Student: The target is single-stranded DNA-binding protein from Microbacterium: MSDIITVTGNVAGPPEFKITAGGLAVANFRLGSAQRRLDRSTGTWVDDGTNWYNVSAFRGLAEHIAASVTKGEPLVVTGRLRLRAWESGGKKGVSIDIDADTVGHDLRWGTSTYTKQSTAQGAASASETTPAVAQDAWAAPGAEDAATPTLPSETPF

The starting minibinder is: QLYIVSPEDRAAFMEFMRALYENPDQPSTVTLRGRTYTLSGAEMADYPDLGFAIEASYERVKDGMSDEDAFAFIMFKFEIFIDRMREERAARQ

Structure prediction before any mutation:
Amino acid sequence: MSDIITVTGNVAGPPEFKITAGGLAVANFRLGSAQRRLDRSTGTWVDDGTNWYNVSAFRGLAEHIAASVTKGEPLVVTGRLRLRAWESGGKKGVSIDIDADTVGHDLRWGTSTYTKQSTAQGAASASETTPAVAQDAWAAPGAEDAATPTLPSETPF
Amino acid sequence: QLYIVSPEDRAAFMEFMRALYENPDQPSTVTLRGRTYTLSGAEMADYPDLGFAIEASYERVKDGMSDEDAFAFIMFKFEIFIDRMREERAARQ
């Protein structure tokens, strides 16, 4: 079970968006969450760096992000958090990934106009049935042994 | 914006990733979806987005995503990561 996080921030660039051959919509963007702290010596709020998040989304959410979100817009994102420390060439850092469940505009700074999407009309979306057997087959270690080497769970990158 | 990943692309990517893992200081070259990449595992270490994509794909397959879609997502994240790395290097000259 992944940790769940909610963050706010601004979009760094236009979301990347693709639709796979299987019809899966995928989207990705970076979100910058400026941090602030109270400087006790002056009583003012000062910058305390920026947390950068790589945000991914799928299906209808991905489509709506691609149609609604542009660079600089303030967002709220809730989703599954992943962290990975890295070290390369004598440098260290932390990469932060959010597999988004929900994305919305942060209305603290503006207004929006909501358009209800006719999300793939009910009849068209009926074909998204999940096969129960496929879930276990893909995750099982033996499912990949016959055709393709299994990637290690830890990588140098 | 149709994103096609052939079985040949999948096989080439898996061999490429294995080579990077086994010899991380040695650059390897692969052609994927008509684009050629030359990287070492050490160069990839600054950008662990691929590991995140693999983890997310395992979870999504458990929730019913097809293996083909899961791999397409991994490749999508790989291309974003590499394009970002190239842009950052070009900006620094």

Tutor: Every structure and outcome here is computed, and none has been measured experimentally.

Student: The first round edits the binder from A to V at position 42 and K to R at 77. A42 grazes target S88, while K77 hydrogen-bonds to target N28 and S56 and forms a salt bridge with D97. Does the binder hold on any differently?

Tutor: Yes, it is predicted to lose hold, and has no reliable placement. Arginine keeps the charge, but its broader tip may not suit lysine's polar partners. Valine could also be responsible.

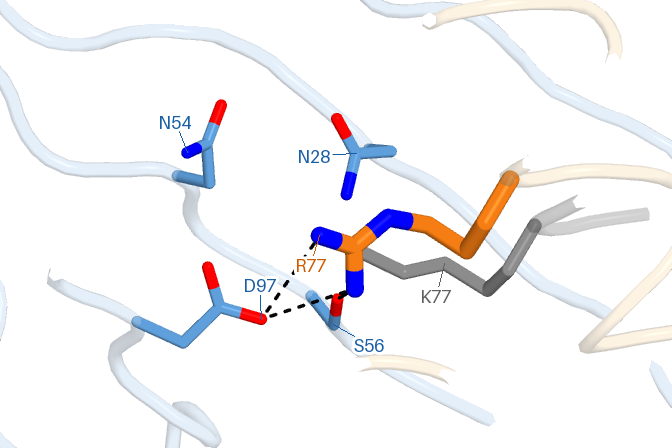
K to R at position 77 near target N28, N54, S56 and D97, with the old side chain gray, the new orange and the target blue. Here and below, any dashes link polar atoms that lie close in one sampled model; a bond that most other predictions lack is treated as absent in the text.

Student: Next come K to R at position 62 and F to W at 76. K62 has no lasting contact; F76, in binder helix 4, lies against target strand residues E16, K18, V26, A27 and N28. Keep or drop?

Tutor: Either way; predicted binding hardly shifts, so the parent sequence stays. W76 retains those contacts and adds target F17, while R62 stays uninvolved. The patch apparently accommodates a larger ring.

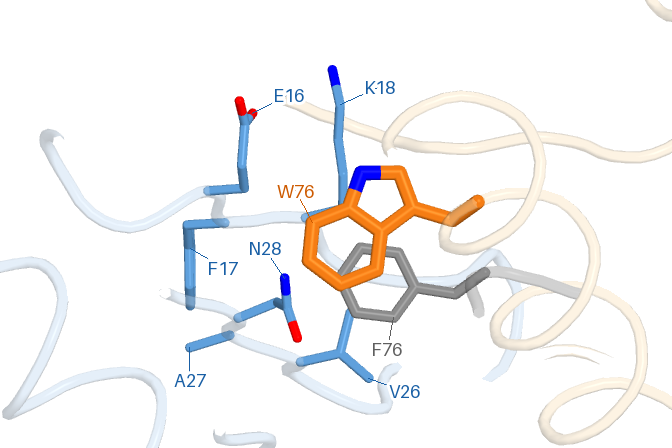
F to W at position 76 beside target E16, F17, K18, V26, A27 and N28.

Student: What do F to L at position 76 and I to V at 80 do to affinity? F76 covers that patch, and neighboring I80 touches target E16 and N28.

Tutor: They sharply reduce predicted affinity, leaving no dependable pose. Shrinking two adjacent hydrophobic side chains probably leaves the strands poorly covered.

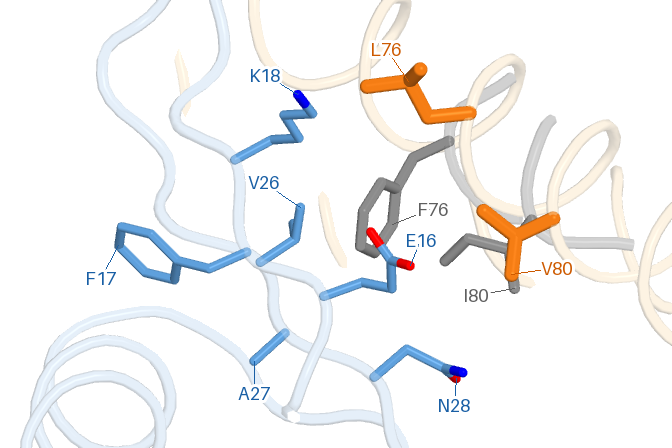
F to L at position 76 and I to V at 80, overlaid on the earlier pose near target E16, K18, V26 and N28.

Student: Take F to A at position 52 and E to L at 59. Binder F52, in a loop, contacts target R82, L83, R84, S95 and D97; E59 pairs with target R82. Does the hold change?

Tutor: Not really; it is predicted to be much the same, and the parent sequence stays. The binder shifts, A52 meets target R84 and W86, and L59 loses steady contact. Binder A56 now reaches target R84, perhaps compensating.

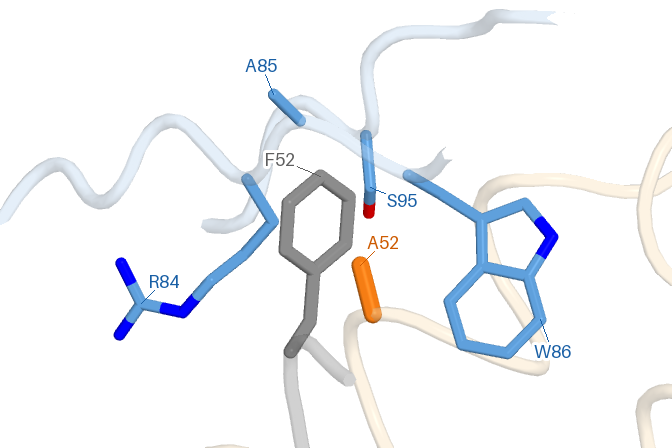
F to A at position 52 near target R84, A85, W86 and S95, with the old binder overlaid on the new pose.

Student: Would you keep A to N at position 53 and D to E at 67? Neither old residue touches the target consistently.

Tutor: Keep them; predicted binding improves, and this becomes the parent sequence. The pose shifts, and loop residue N53 meets target R84 as F52 lets go of it. The binder's own R84 gains a hydrogen bond to target N28, while K77 loses one. Asparagine may suit that polar surface, though E67, still without contacts, could contribute indirectly.

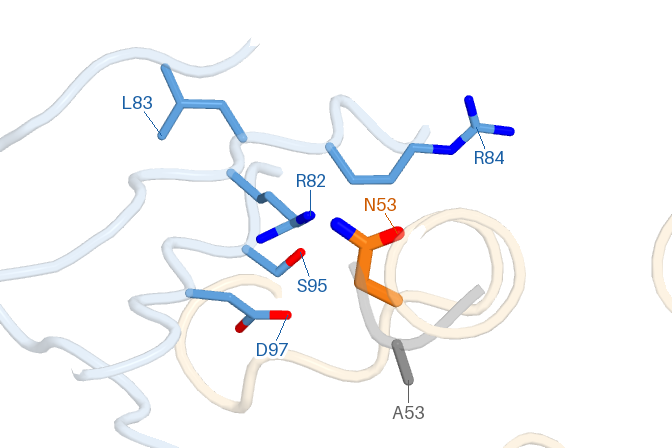
A to N at position 53 near target R82, R84, S95 and D97, with the old binder overlaid on the new pose.

Student: How do D to M at position 25 and F to A at 76 affect affinity? D25 brushes target G89, and F76 spans its strand patch.

Tutor: Predicted affinity falls steeply, with no credible pose. Losing the ring is the likelier cause, since a methyl group covers so little.

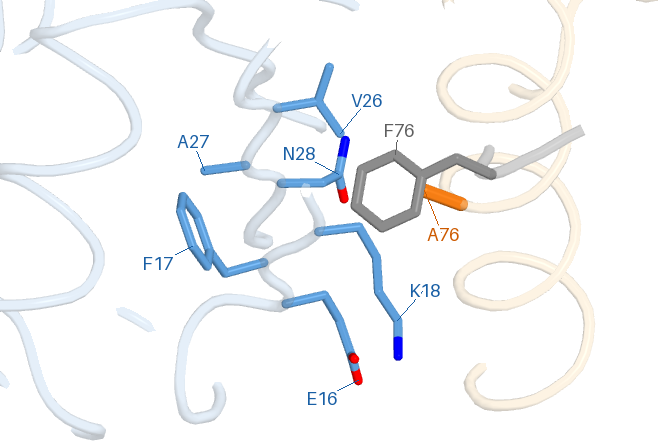
F to A at position 76, overlaid on the earlier pose near target E16, K18, V26 and N28.

Student: Now A to E at position 45 and E to I at 59. A45, in helix 2, touches target W86; E59, in helix 3, makes a salt bridge with target R82. Any difference in hold?

Tutor: Yes, the modelled hold weakens. In a shifted pose, E45 hydrogen-bonds to target S88 and I59 touches target R84, but binder N53 leaves target R84 and R60 leaves target F58. Leucine at 59 also loses the salt bridge and is tolerated, so the wider rearrangement may matter more.

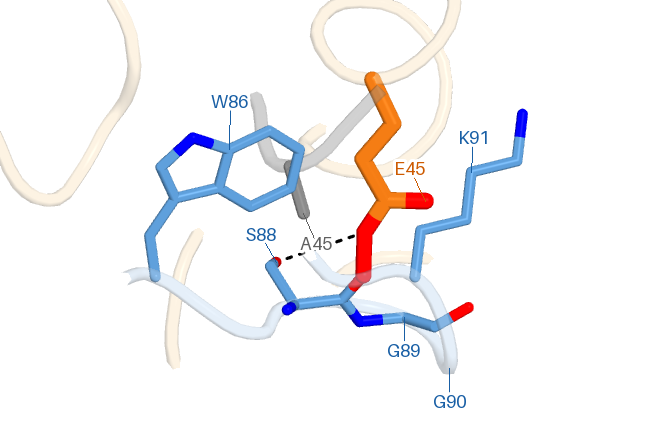
A to E at position 45 near target W86, S88 and K91.

Student: Consider Y to D at position 3 and D to T at 25. Y3 rests against target K18 and makes backbone hydrogen bonds with I19 and A21; D25 skims target G89. Keep or drop?

Tutor: Drop them; predicted binding suffers badly, and the placement becomes unreliable. Aspartate might attract K18, but it is short and a poor strand former, which could undermine the backbone pairing. T25 may share the blame.

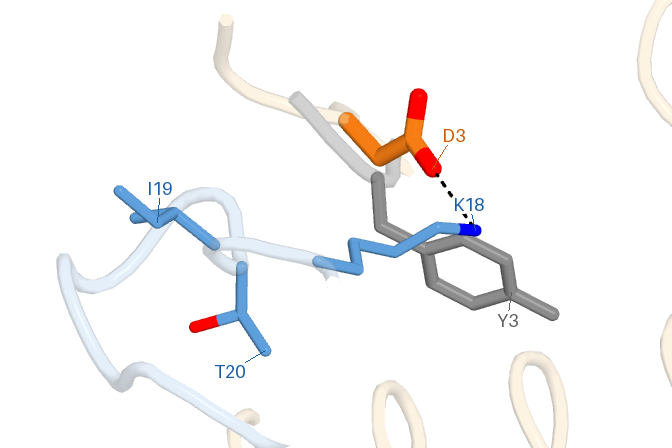
Y to D at position 3 beside target K18, I19 and T20.

Student: What happens to affinity with Y to M at position 3 and I to V at 54? Y3 has those same contacts, and I54 has no steady partner.

Tutor: Predicted affinity rises, giving a new parent sequence. M3 keeps the contact with target K18 and the backbone bond to I19, though not A21. Methionine may fit along lysine's hydrocarbon stem, but V54, still off the interface, could matter too. The contacts don't explain the gain.

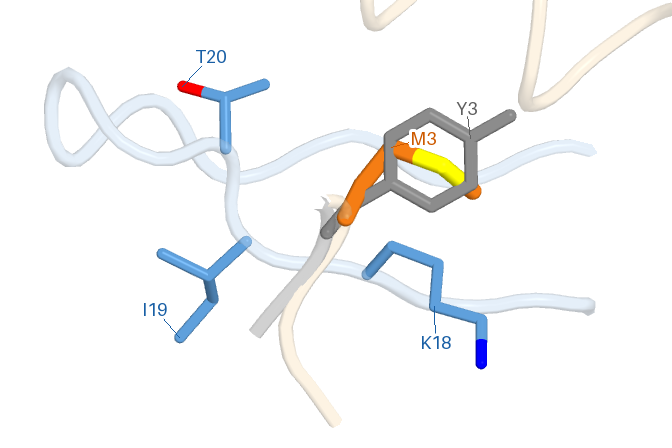
Y to M at position 3 beside target K18, I19 and T20.

Student: Then G to H at position 41 and D to Y at 46, both in helix 2. G41 is just within reach of target S88, and D46 forms a salt bridge with target K91. Does the binder hold differently?

Tutor: Yes, it is predicted to hold far less well. The pose moves, H41 finds no partner, and Y46 lies against target W86 and P156. Those contacts seem a poor substitute for the charge pair.

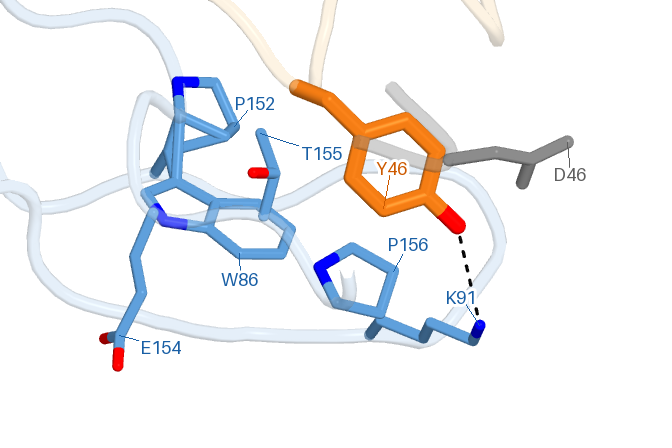
D to Y at position 46 near target W86, K91 and P156, with the old binder overlaid on the new pose.

Student: Would you keep A to T at position 72 and F to Y at 76? A72 touches target T20, and F76's patch now includes target F17.

Tutor: Drop them; predicted binding is much worse, without a trustworthy pose. Tryptophan is tolerated at 76, so size alone seems an unlikely cause. Tyrosine's hydroxyl may be buried without a partner, or threonine may crowd T20.

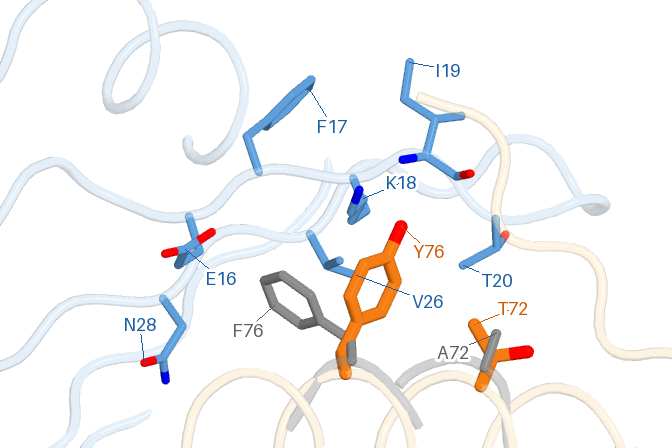
F to Y at position 76 and A to T at 72, overlaid on the earlier pose near target K18, T20, V26 and N28.

Student: What about affinity after P to M at position 48 and R to L at 84? Binder P48 touches target W86; binder R84 hydrogen-bonds to target N28 and lies against R30.

Tutor: The predicted reduction is large, and no convincing pose emerges. Leucine's side chain cannot make that hydrogen bond, and removing proline may loosen its loop. Either could be responsible.

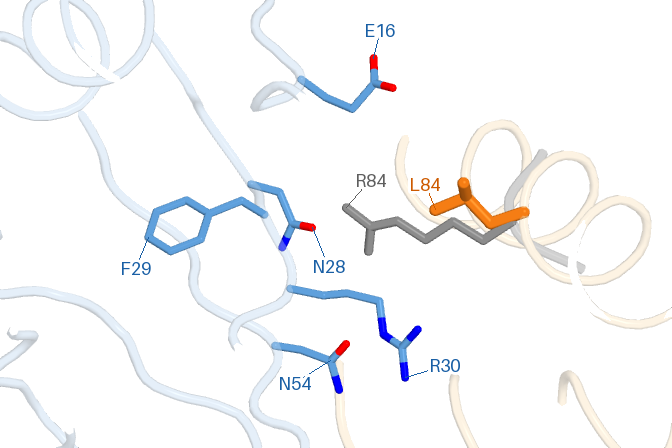
R to L at position 84, overlaid on the earlier pose near target N28, R30 and N54.

Student: Next are G to S at position 41 and D to Q at 46, where G41 grazes target S88 and D46 pairs with target K91. Does the hold change?

Tutor: Yes, the computed hold is far weaker. The binder shifts, S41 still only grazes S88, and Q46 has no stable contact. Both neutral replacements point to the charge at 46, although both also come with the loss of G41.

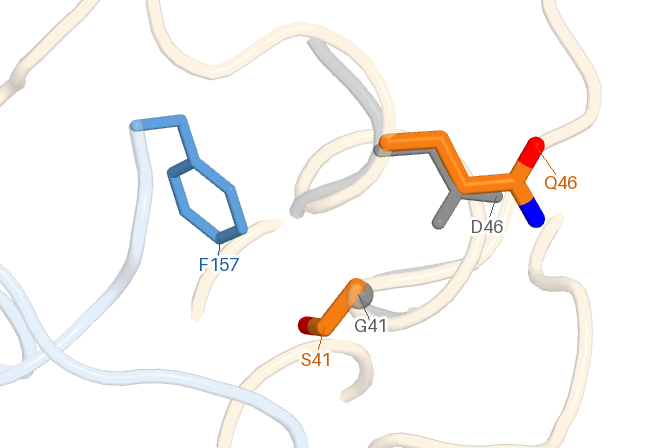
D to Q at position 46 and G to S at 41 with target F157, the old binder overlaid on the new pose.

Student: Keep or drop D to L at position 46 and F to L at 76? D46 has its salt bridge to target K91, and F76 covers the strands around target V26.

Tutor: Drop them; predicted binding deteriorates greatly, leaving the pose uncertain. The charge pair and the ring disappear together, so their effects cannot be separated.

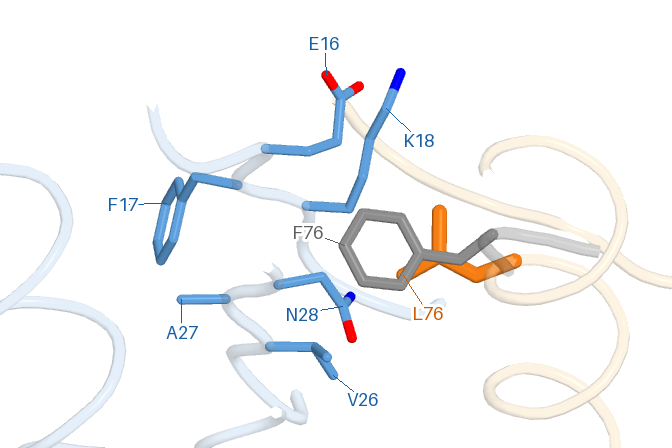
F to L at position 76 beside target E16, F17, K18, V26, A27 and N28.

Student: What do I to V at position 4 and K to Q at 77 do to affinity? I4 touches target A21, while K77 now only brushes target N28, S56 and D97.

Tutor: They reduce predicted affinity. V4 loses A21, although binder M3 regains its backbone bond there, and Q77 just reaches S56. Lysine's charge may help near target D97 even without close contact.

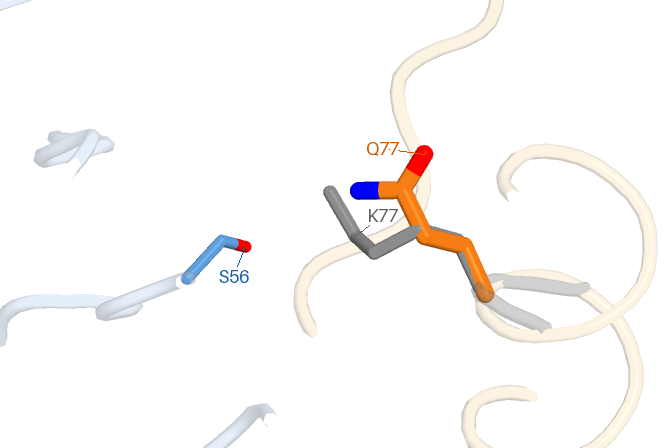
K to Q at position 77 near target S56, with the old binder overlaid on the new pose.

Student: Take I to V at both positions 4 and 74. I4 touches target A21, and I74 has no persistent contact. Does the binder hold differently?

Tutor: Yes, it is predicted to hold better, and becomes the parent sequence. Neither valine contacts the target steadily, but M3 again bonds to target A21, perhaps because the smaller neighbor lets the backbone settle. This points toward Q77 as the previous round's problem, though V74 may contribute here.

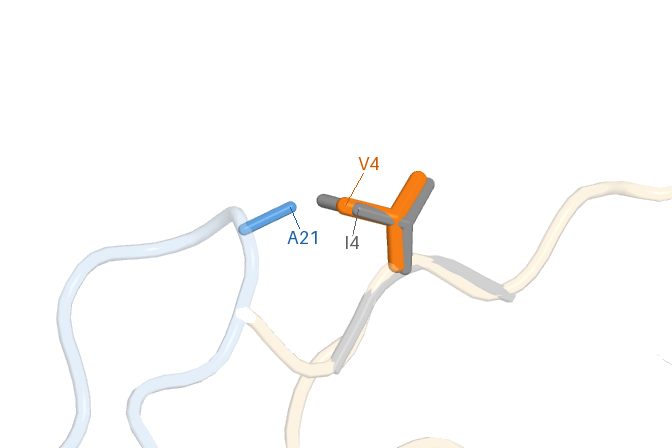
I to V at position 4 beside target A21.

Student: Which design is best overall?

Tutor: This one, with a confidently modelled interface and far better predicted binding than the start. It carries M3, V4, N53, V54, E67 and V74: QLMVVSPEDRAAFMEFMRALYENPDQPSTVTLRGRTYTLSGAEMADYPDLGFNVEASYERVKDGMSEEDAFAFVMFKFEIFIDRMREERAARQ

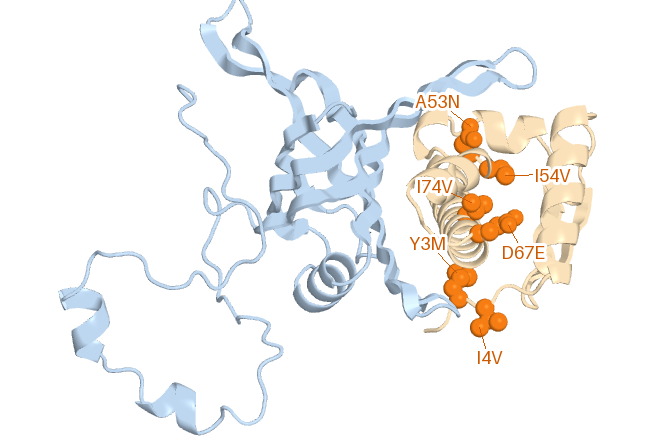
The final complex, with the target pale blue, the binder pale orange and side chains differing from the start as orange spheres.

Student: So what does this target want from a binder?

Tutor: The predictions favor hydrophobic coverage of its strands by helix 4. Binder F76, or tryptophan, covers the patch around target K18, V26 and N28, flanked by small A72, F73 against target V26 and F58, and I80. At the N-terminus, they favor backbone pairing with target I19 and A21, with methionine or tyrosine at position 3 against target K18.

Around that core, they favor complementary polar groups: binder D46 for target K91, lysine at 77 near target D97, and binder R84 for target N28. Binder F52 and E59 appear more replaceable.

They disfavor leucine, alanine or tyrosine at 76, neutral residues at 46, aspartate at 3, and replacing K77 or binder R84. Each warning comes from paired edits, so the individual causes remain inferences.